# A nanobody against ubiquitin-related modifier 1 homolog

Target, ubiquitin-related modifier 1 homolog: MGSKETPDLKIILEFGAGAELLFGNIKKRQLSLNGAQKWTIAELLKWMHANILTERAELFIQGDTVRPGILVLINDTDWELLGELEYELQPNDNVLFISTLHGG

Starting nanobody: QVQLQESGGGLVQAGGSLRLSCKASGITLSDYLTTWYRQAPGKERELVALIISNGFVYTVDSVKGRFTISRDNVQNTVYLEMNNLKPEDTAVYYCNAENLELGLHYWGQGTQVTVSS

The two are predicted to dock like this:
Amino acid sequence: MGSKETPDLKIILEFGAGAELLFGNIKKRQLSLNGAQKWTIAELLKWMHANILTERAELFIQGDTVRPGILVLINDTDWELLGELEYELQPNDNVLFISTLHGG
Amino acid sequence: QVQLQESGGGLVQAGGSLRLSCKASGITLSDYLTTWYRQAPGKERELVALIISNGFVYTVDSVKGRFTISRDNVQNTVYLEMNNLKPEDTAVYYCNAENLELGLHYWGQGTQVTVSS
Repeated sequence: MGSKETPDLKIILEFGAGAELLFGNIKKRQLSLNGAQKWTIAELLKWMHANILTERAELFIQGDTVRPGILVLINDTDWELLGELEYELQPNDNVLFISTLHGG
Repeated sequence: QVQLQESGGGLVQAGGSLRLSCKASGITLSDYLTTWYRQAPGKERELVALIISNGFVYTVDSVKGRFTISRDNVQNTVYLEMNNLKPEDTAVYYCNAENLELGLHYWGQGTQVTVSS
């Protein structure tokens, strides 16, 4: 049962420093997520794994979080300051993933 | 039109220090993700440090505590301060400016850093 009165949650995913290679070279992607569901970063990562990651998922995700060497910035703030996996996404949030695992 | 010019490289003894500069013209670096990369002979280019528009900085573990990235918005220049240099830091160092909105990258031509034992 979806809520007819709950608008989709719109967020922006961005990828820098080579992280886009794991996502078909798309550097910026606008998402419309089901607004009837609460979306934490943990839920977003599961969605990304299921819907937009390719065969090289181990270069992005390790267990239930990002692989070490993937930086996560939410509205240009380090996610470590915002609760990491537990951060609840807000409308128009910008989530930037930067890979430090590649040489460019 | 757009140019990134690295400078400050050279030959230095192990334990020494250098400051690299990446001066930009044609773009404003405070609007860009600016990254220092390095490439040693026969190896893949690797990320060393980065700074984004709001001033967030990151350095890789192998140089953490020894290298510091910073930006001077008046001079439109990003710096890499390298201290306690080691022979394994020997590489050509490259500056990259990435506009995340447009996906455009600009590269400098690189500056050689050579650390002798």

The target's site combined a hydrophobic strand surface (Leu71, Leu73, Leu96, Ile98), a charged region (Glu14, Glu20, Lys27, Lys28), an acidic loop (Asp76, Asp78) and the C-terminal tail. The nanobody met it with its three CDR loops and part of its framework. Numbering is sequential along each chain and follows no antibody scheme.

All structures were computer models, and every effect on binding was predicted from them, not measured. Each candidate was made from the best design so far, called the reference.

## CDR3 and the strand surface

The first candidate changed Leu100 to Val in CDR3, and it lost to the reference on predicted affinity. Leucine had rested against target Leu96, whereas the valine variant could not be placed reliably. The shorter side chain may have failed to reach that surface.

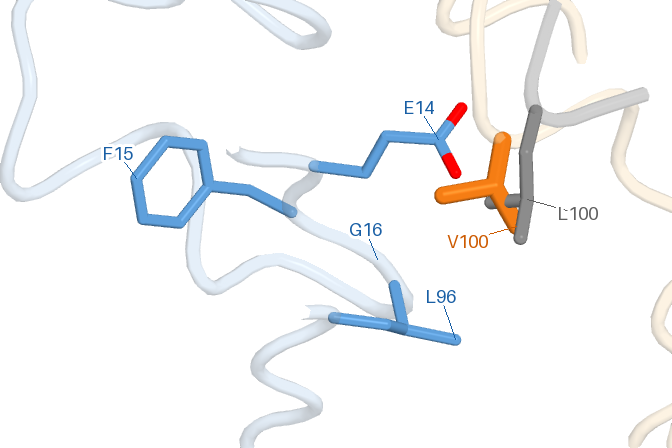
Leu100 to Val, overlaid on the earlier pose near target Leu96, with the old side chain gray, the new one orange and target residues blue. These views use one predicted model apiece and draw its polar contacts as dashes; a bond that most other predictions lack is treated as absent in the text.

Mutating His105 to Gln in CDR3 reinforced the predicted interaction. Both residues only grazed target Lys27, so the contacts did not explain the gain. This candidate became the reference.

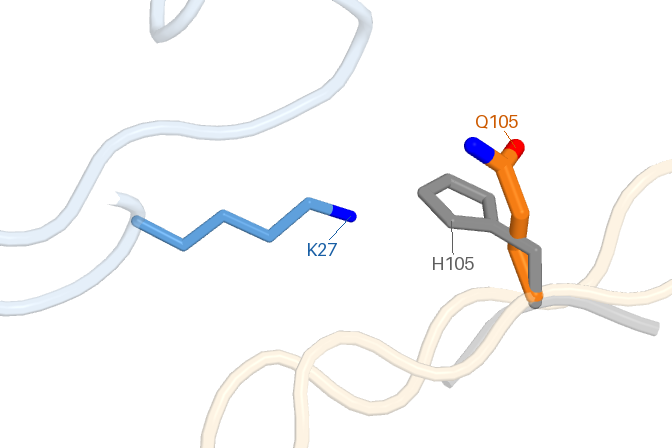
His105 to Gln beside target Lys27.

## CDR1 and CDR2 at the hydrophobic patch

Given Phe56 to Arg in CDR2, binding was expected to be greatly diminished. The ring had lain against target Leu73 and Asp78, and no dependable pose emerged with arginine. Despite the nearby acids, a flexible cation apparently could not replace a flat hydrophobic face.

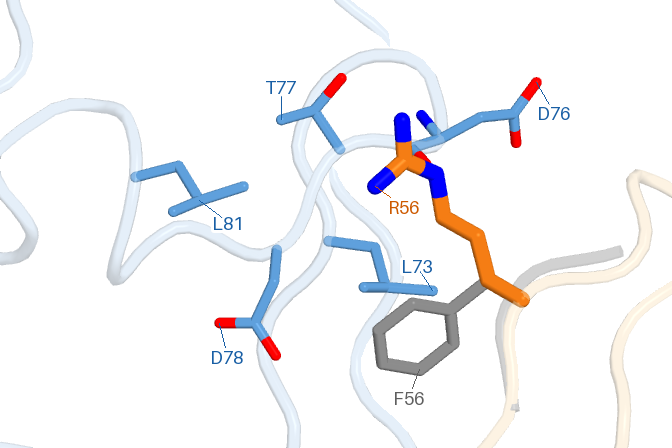
Phe56 to Arg near target Leu73, Asp76 and Asp78.

With Leu50 to Glu in CDR2, the modelled interaction was much weakened. Leucine had covered target Ile98, and the mutant had no convincing placement. Burying a carboxylate against hydrocarbon was probably too costly.

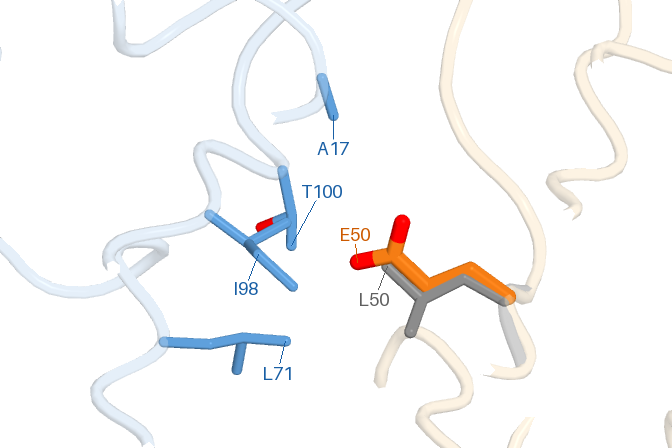
Leu50 to Glu, overlaid on the earlier pose near target Leu71 and Ile98.

Leu33 to Tyr, in CDR1, lost heavily on predicted affinity. This leucine had also contacted target Ile98. The new binding mode was uncertain, but the larger ring may have crowded the patch.

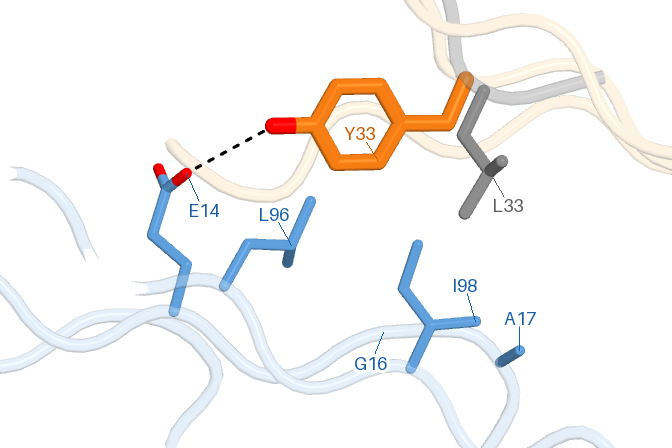
Leu33 to Tyr near target Gly16, Leu96 and Ile98.

## Around target Lys27 and the tail

Changing the binder's Gly103 to Lys in CDR3 undermined the predicted interaction. The glycine backbone had hydrogen-bonded to target Lys27, while lysine found no lasting partner. Binder Leu100 shifted from target Leu96 to Glu14, and framework Arg45 lost its packing against the target's tail. Adding a side chain may have disturbed the loop's shape.

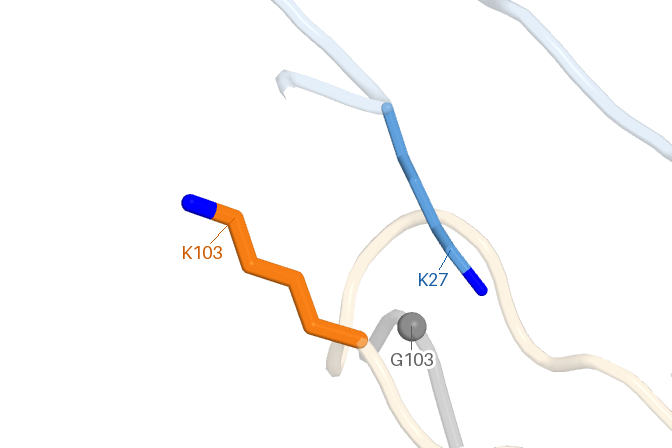
Binder Gly103 to Lys beside target Lys27.

With Leu100 to Pro, expected binding was diminished. Packing against target Leu96 gave way to glancing contact with Phe15, Lys27 and Lys28. Binder Gly103 lost its hydrogen bond, and framework Tyr37 and Arg45 lost contacts with the tail, suggesting that proline's rigid backbone had effects beyond its own position.

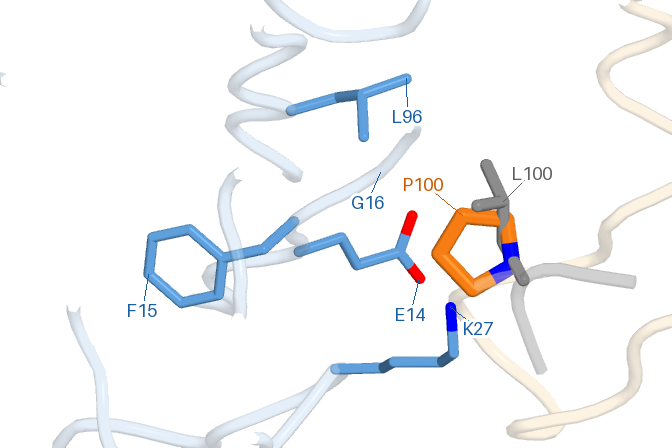
Leu100 to Pro near target Phe15, Lys27 and Leu96.

In the Tyr58 to Ser candidate, the computed interaction was weakened. This CDR2 ring had leaned on target Leu71 and Thr100, but little serine scarcely reached Leu71. The same framework contacts with the tail disappeared, so the ring may have helped seat that side of the nanobody.

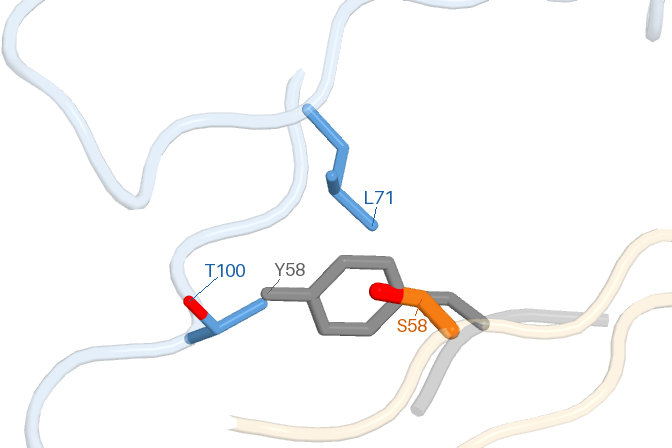
Tyr58 to Ser near target Leu71 and Thr100.

## Across the CDR3 and CDR2 contacts

Pairing Glu98 to Ile with Glu101 to Arg in CDR3 put predicted affinity far below the reference. Glu98 had formed a salt bridge with target Lys27 and a hydrogen bond to the Ala17 backbone, while Glu101 had paired with target Lys28. No trustworthy pose remained. Removing the lysines' partners was a plausible cause, though the mutations' effects could not be separated.

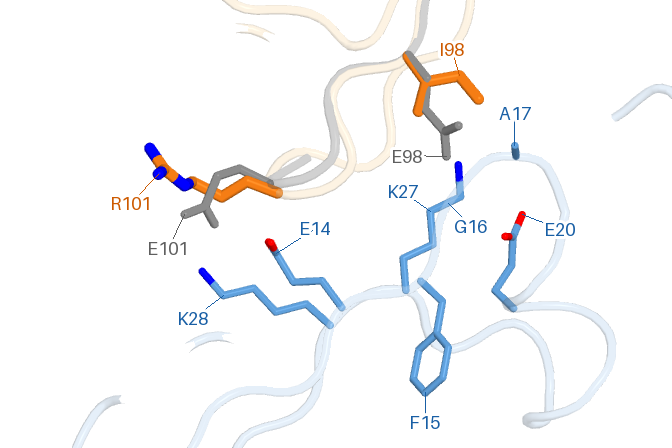
Glu98 to Ile and Glu101 to Arg, overlaid on the earlier pose near target Ala17, Lys27 and Lys28.

Phe56 to Leu severely undermined the modelled interaction. The ring's fit against target Leu73 and Asp78 gave way to an unresolved pose. Since arginine had also fared badly, the position seemed to need phenylalanine's size and shape as well as its hydrophobicity.

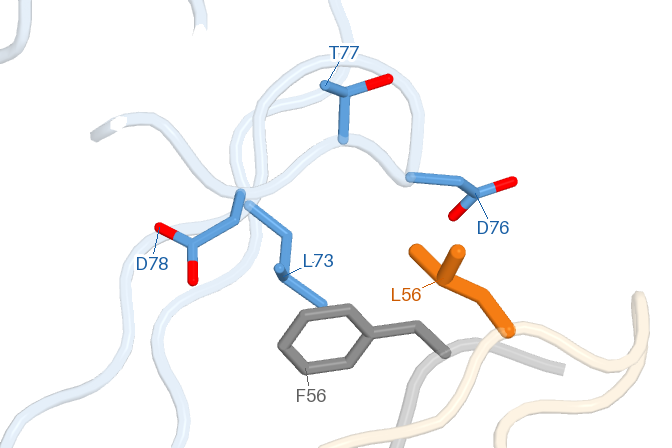
Phe56 to Leu near target Leu73 and Asp78.

Given Ile52 to Tyr in CDR2 together with Leu100 to Phe, much poorer binding was expected. The original residues had touched target Asp76 and Leu96, respectively, and the mutant could not be positioned with confidence. Either ring might have been too bulky.

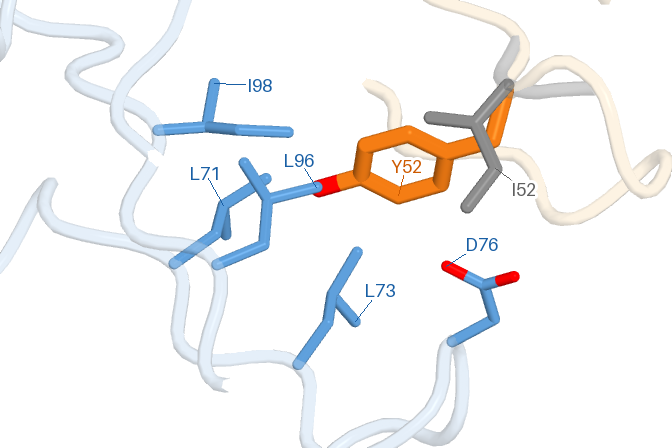
Ile52 to Tyr, overlaid on the earlier pose near target Leu73 and Asp76.

In the candidate combining Glu98 to Asp and Gly103 to Ser, the predicted interaction was weakened. Aspartate kept the salt bridge to target Lys27 but lost the bond to Ala17. Serine only brushed Lys27, to which glycine had hydrogen-bonded. Either missing bond could have mattered.

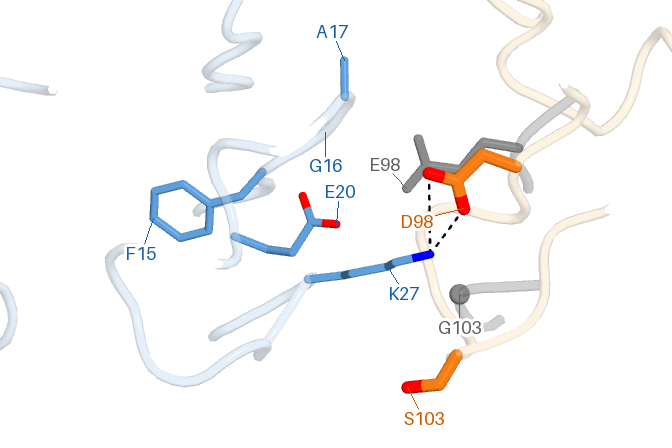
Binder Glu98 to Asp and Gly103 to Ser near target Ala17, Glu20 and Lys27.

Tyr58 to Arg with Leu100 to Phe fell far behind on predicted affinity. Tyrosine had contacted target Leu71 and Thr100, and leucine target Leu96, but no credible pose emerged for their replacements. Both Phe100 candidates thus fared badly, although neither isolated that mutation.

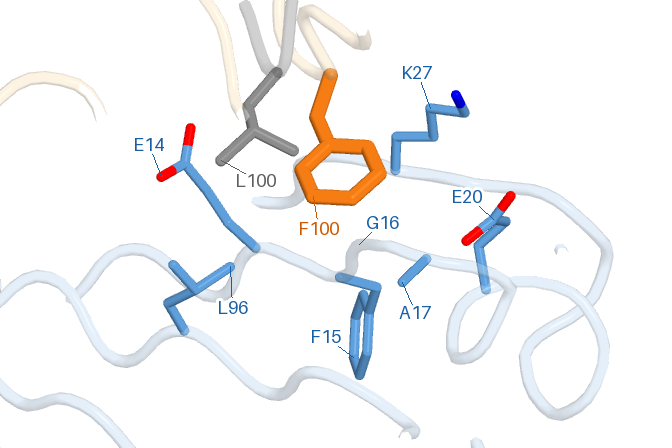
Leu100 to Phe, overlaid on the earlier pose near target Glu14, Lys27 and Leu96.

## The target's lysine pair

Together, Glu101 to Asp and Gln105 to Asp reinforced the computed interaction. Asp101 retained the salt bridge to target Lys28, and Asp105 turned a faint contact with target Lys27 into another. Binder Leu100 gained packing against target Glu14 and Lys27, although binder Gly103's hydrogen bond and some framework contacts with the tail were lost. The added bridge plausibly helped, but neither mutation was tested alone. Both entered the reference.

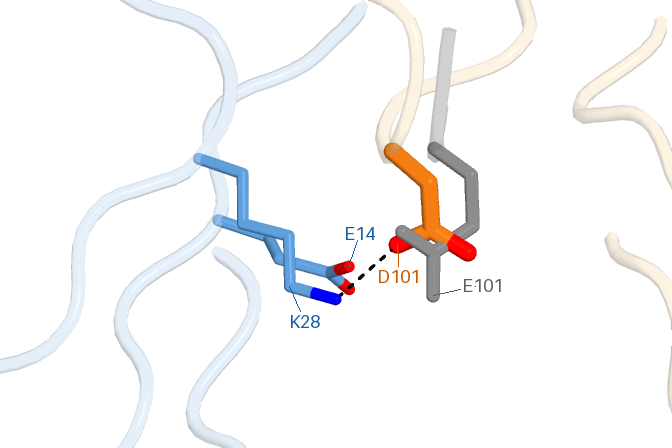
Glu101 to Asp near target Glu14 and Lys28.

Given Glu98 to Asp alone, expected binding dropped sharply. The bridge to target Lys27 survived, but the contact with Gly16 and the bond to Ala17 vanished, as did binder Leu100's new packing. Charge was apparently insufficient without glutamate's extra methylene to reach the target's backbone.

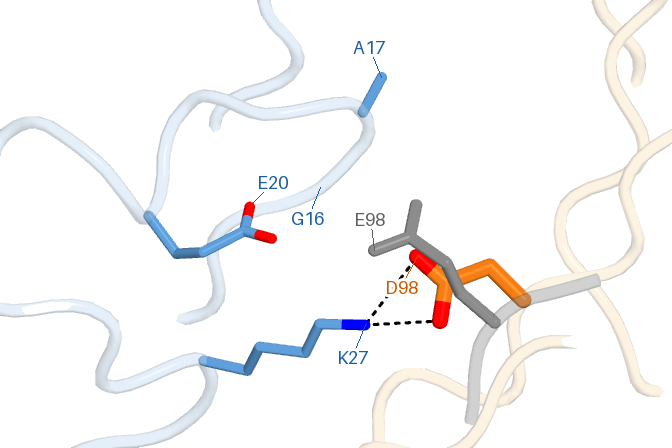
Glu98 to Asp near target Gly16, Ala17 and Lys27.

## The acidic loop and its surroundings

With Asn54 to Gly in CDR2, the predicted interaction was strengthened. Asparagine had packed against target Asp76 and hydrogen-bonded to its backbone, whereas glycine hardly touched it. The contacts did not explain this result, though glycine may have relaxed the loop. The mutation was carried forward.

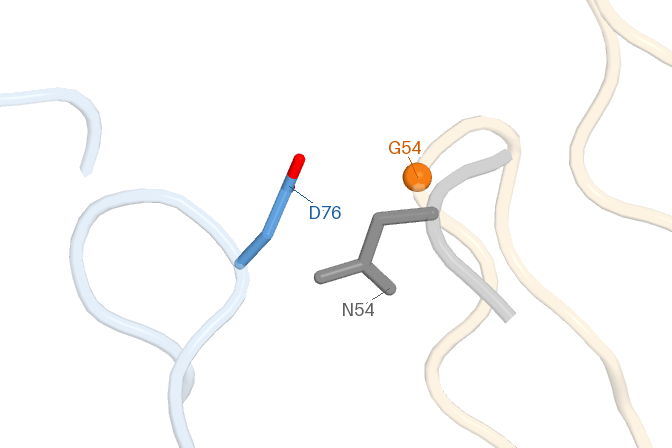
Asn54 to Gly beside target Asp76.

Against this reference, Ile52 to Leu with Tyr58 to His lost by a wide margin on predicted affinity. Residue 52 kept target Leu73 but traded Asp76 for Leu96, while residue 58 kept target Leu71 and lost Thr100. In CDR3, Gly103 regained its hydrogen bond, but Glu98 and Leu100 lost some packing. Modest changes of shape seemed to propagate across the interface, with neither mutation's share known.

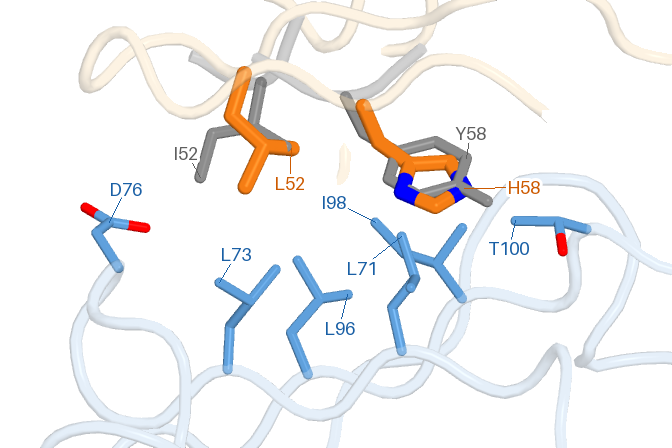
Ile52 to Leu and Tyr58 to His near target Leu71, Leu73, Asp76, Leu96 and Thr100.

Glu98 to Lys greatly undermined the modelled interaction. The nanobody adopted a different pose, in which lysine paired with target Asp78 and Glu80, abandoning glutamate's partners Gly16, Ala17 and Lys27. The new salt bridges apparently could not make up for the original fit.

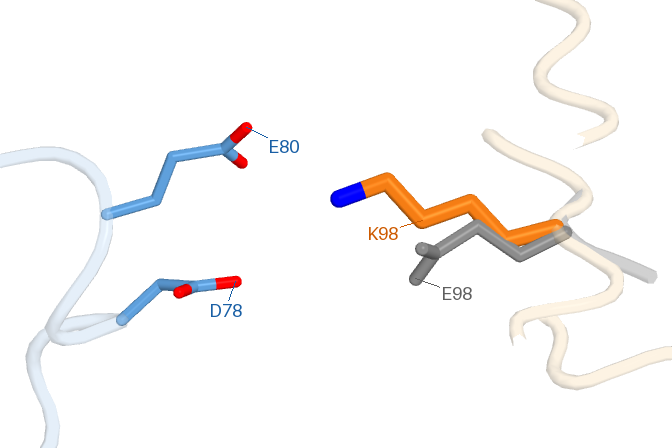
Glu98 to Lys near target Asp78 and Glu80, with the old binder overlaid on the new pose.

## The whole interface

The best design carried Asn54 to Gly, Glu101 to Asp and His105 to Asp (by way of Gln). Its interface was modelled with confidence, and it was predicted to bind far better than the starting nanobody.

Final sequence: QVQLQESGGGLVQAGGSLRLSCKASGITLSDYLTTWYRQAPGKERELVALIISGGFVYTVDSVKGRFTISRDNVQNTVYLEMNNLKPEDTAVYYCNAENLDLGLDYWGQGTQVTVSS

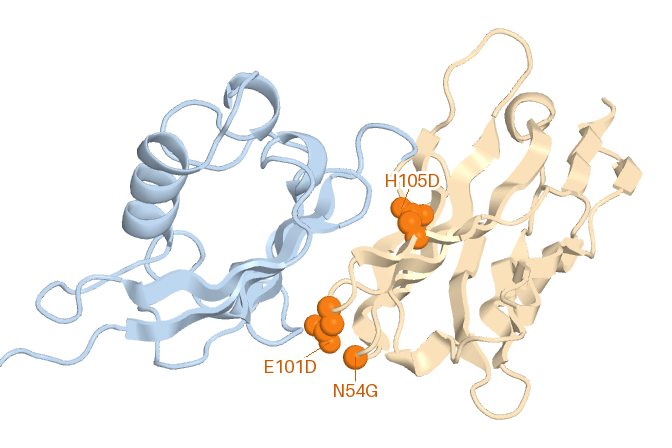
The final complex, with the target pale blue, the binder pale orange and side chains that differ from the start as orange spheres.

The predictions favored an acidic CDR3 facing the target's lysines. Binder position 98 needed glutamate, apparently to reach both Lys27 and the Ala17 backbone, while aspartates at 101 and 105 together suited target Lys28 and Lys27. Glycine was preferred at binder position 54, and neither replacement of binder Gly103 appeared in a better design.

Over the target's strands, the predictions favored keeping the binder's aliphatic Leu33, Leu50 and Leu100 and its aromatic Phe56 and Tyr58, and probably Ile52, which was only changed in combinations. They argued against placing charge on the hydrophobic patch, shrinking the aromatic side chains, swapping aliphatic ones for bulky rings, shortening or stiffening Leu100, and shortening Glu98 or reversing its charge.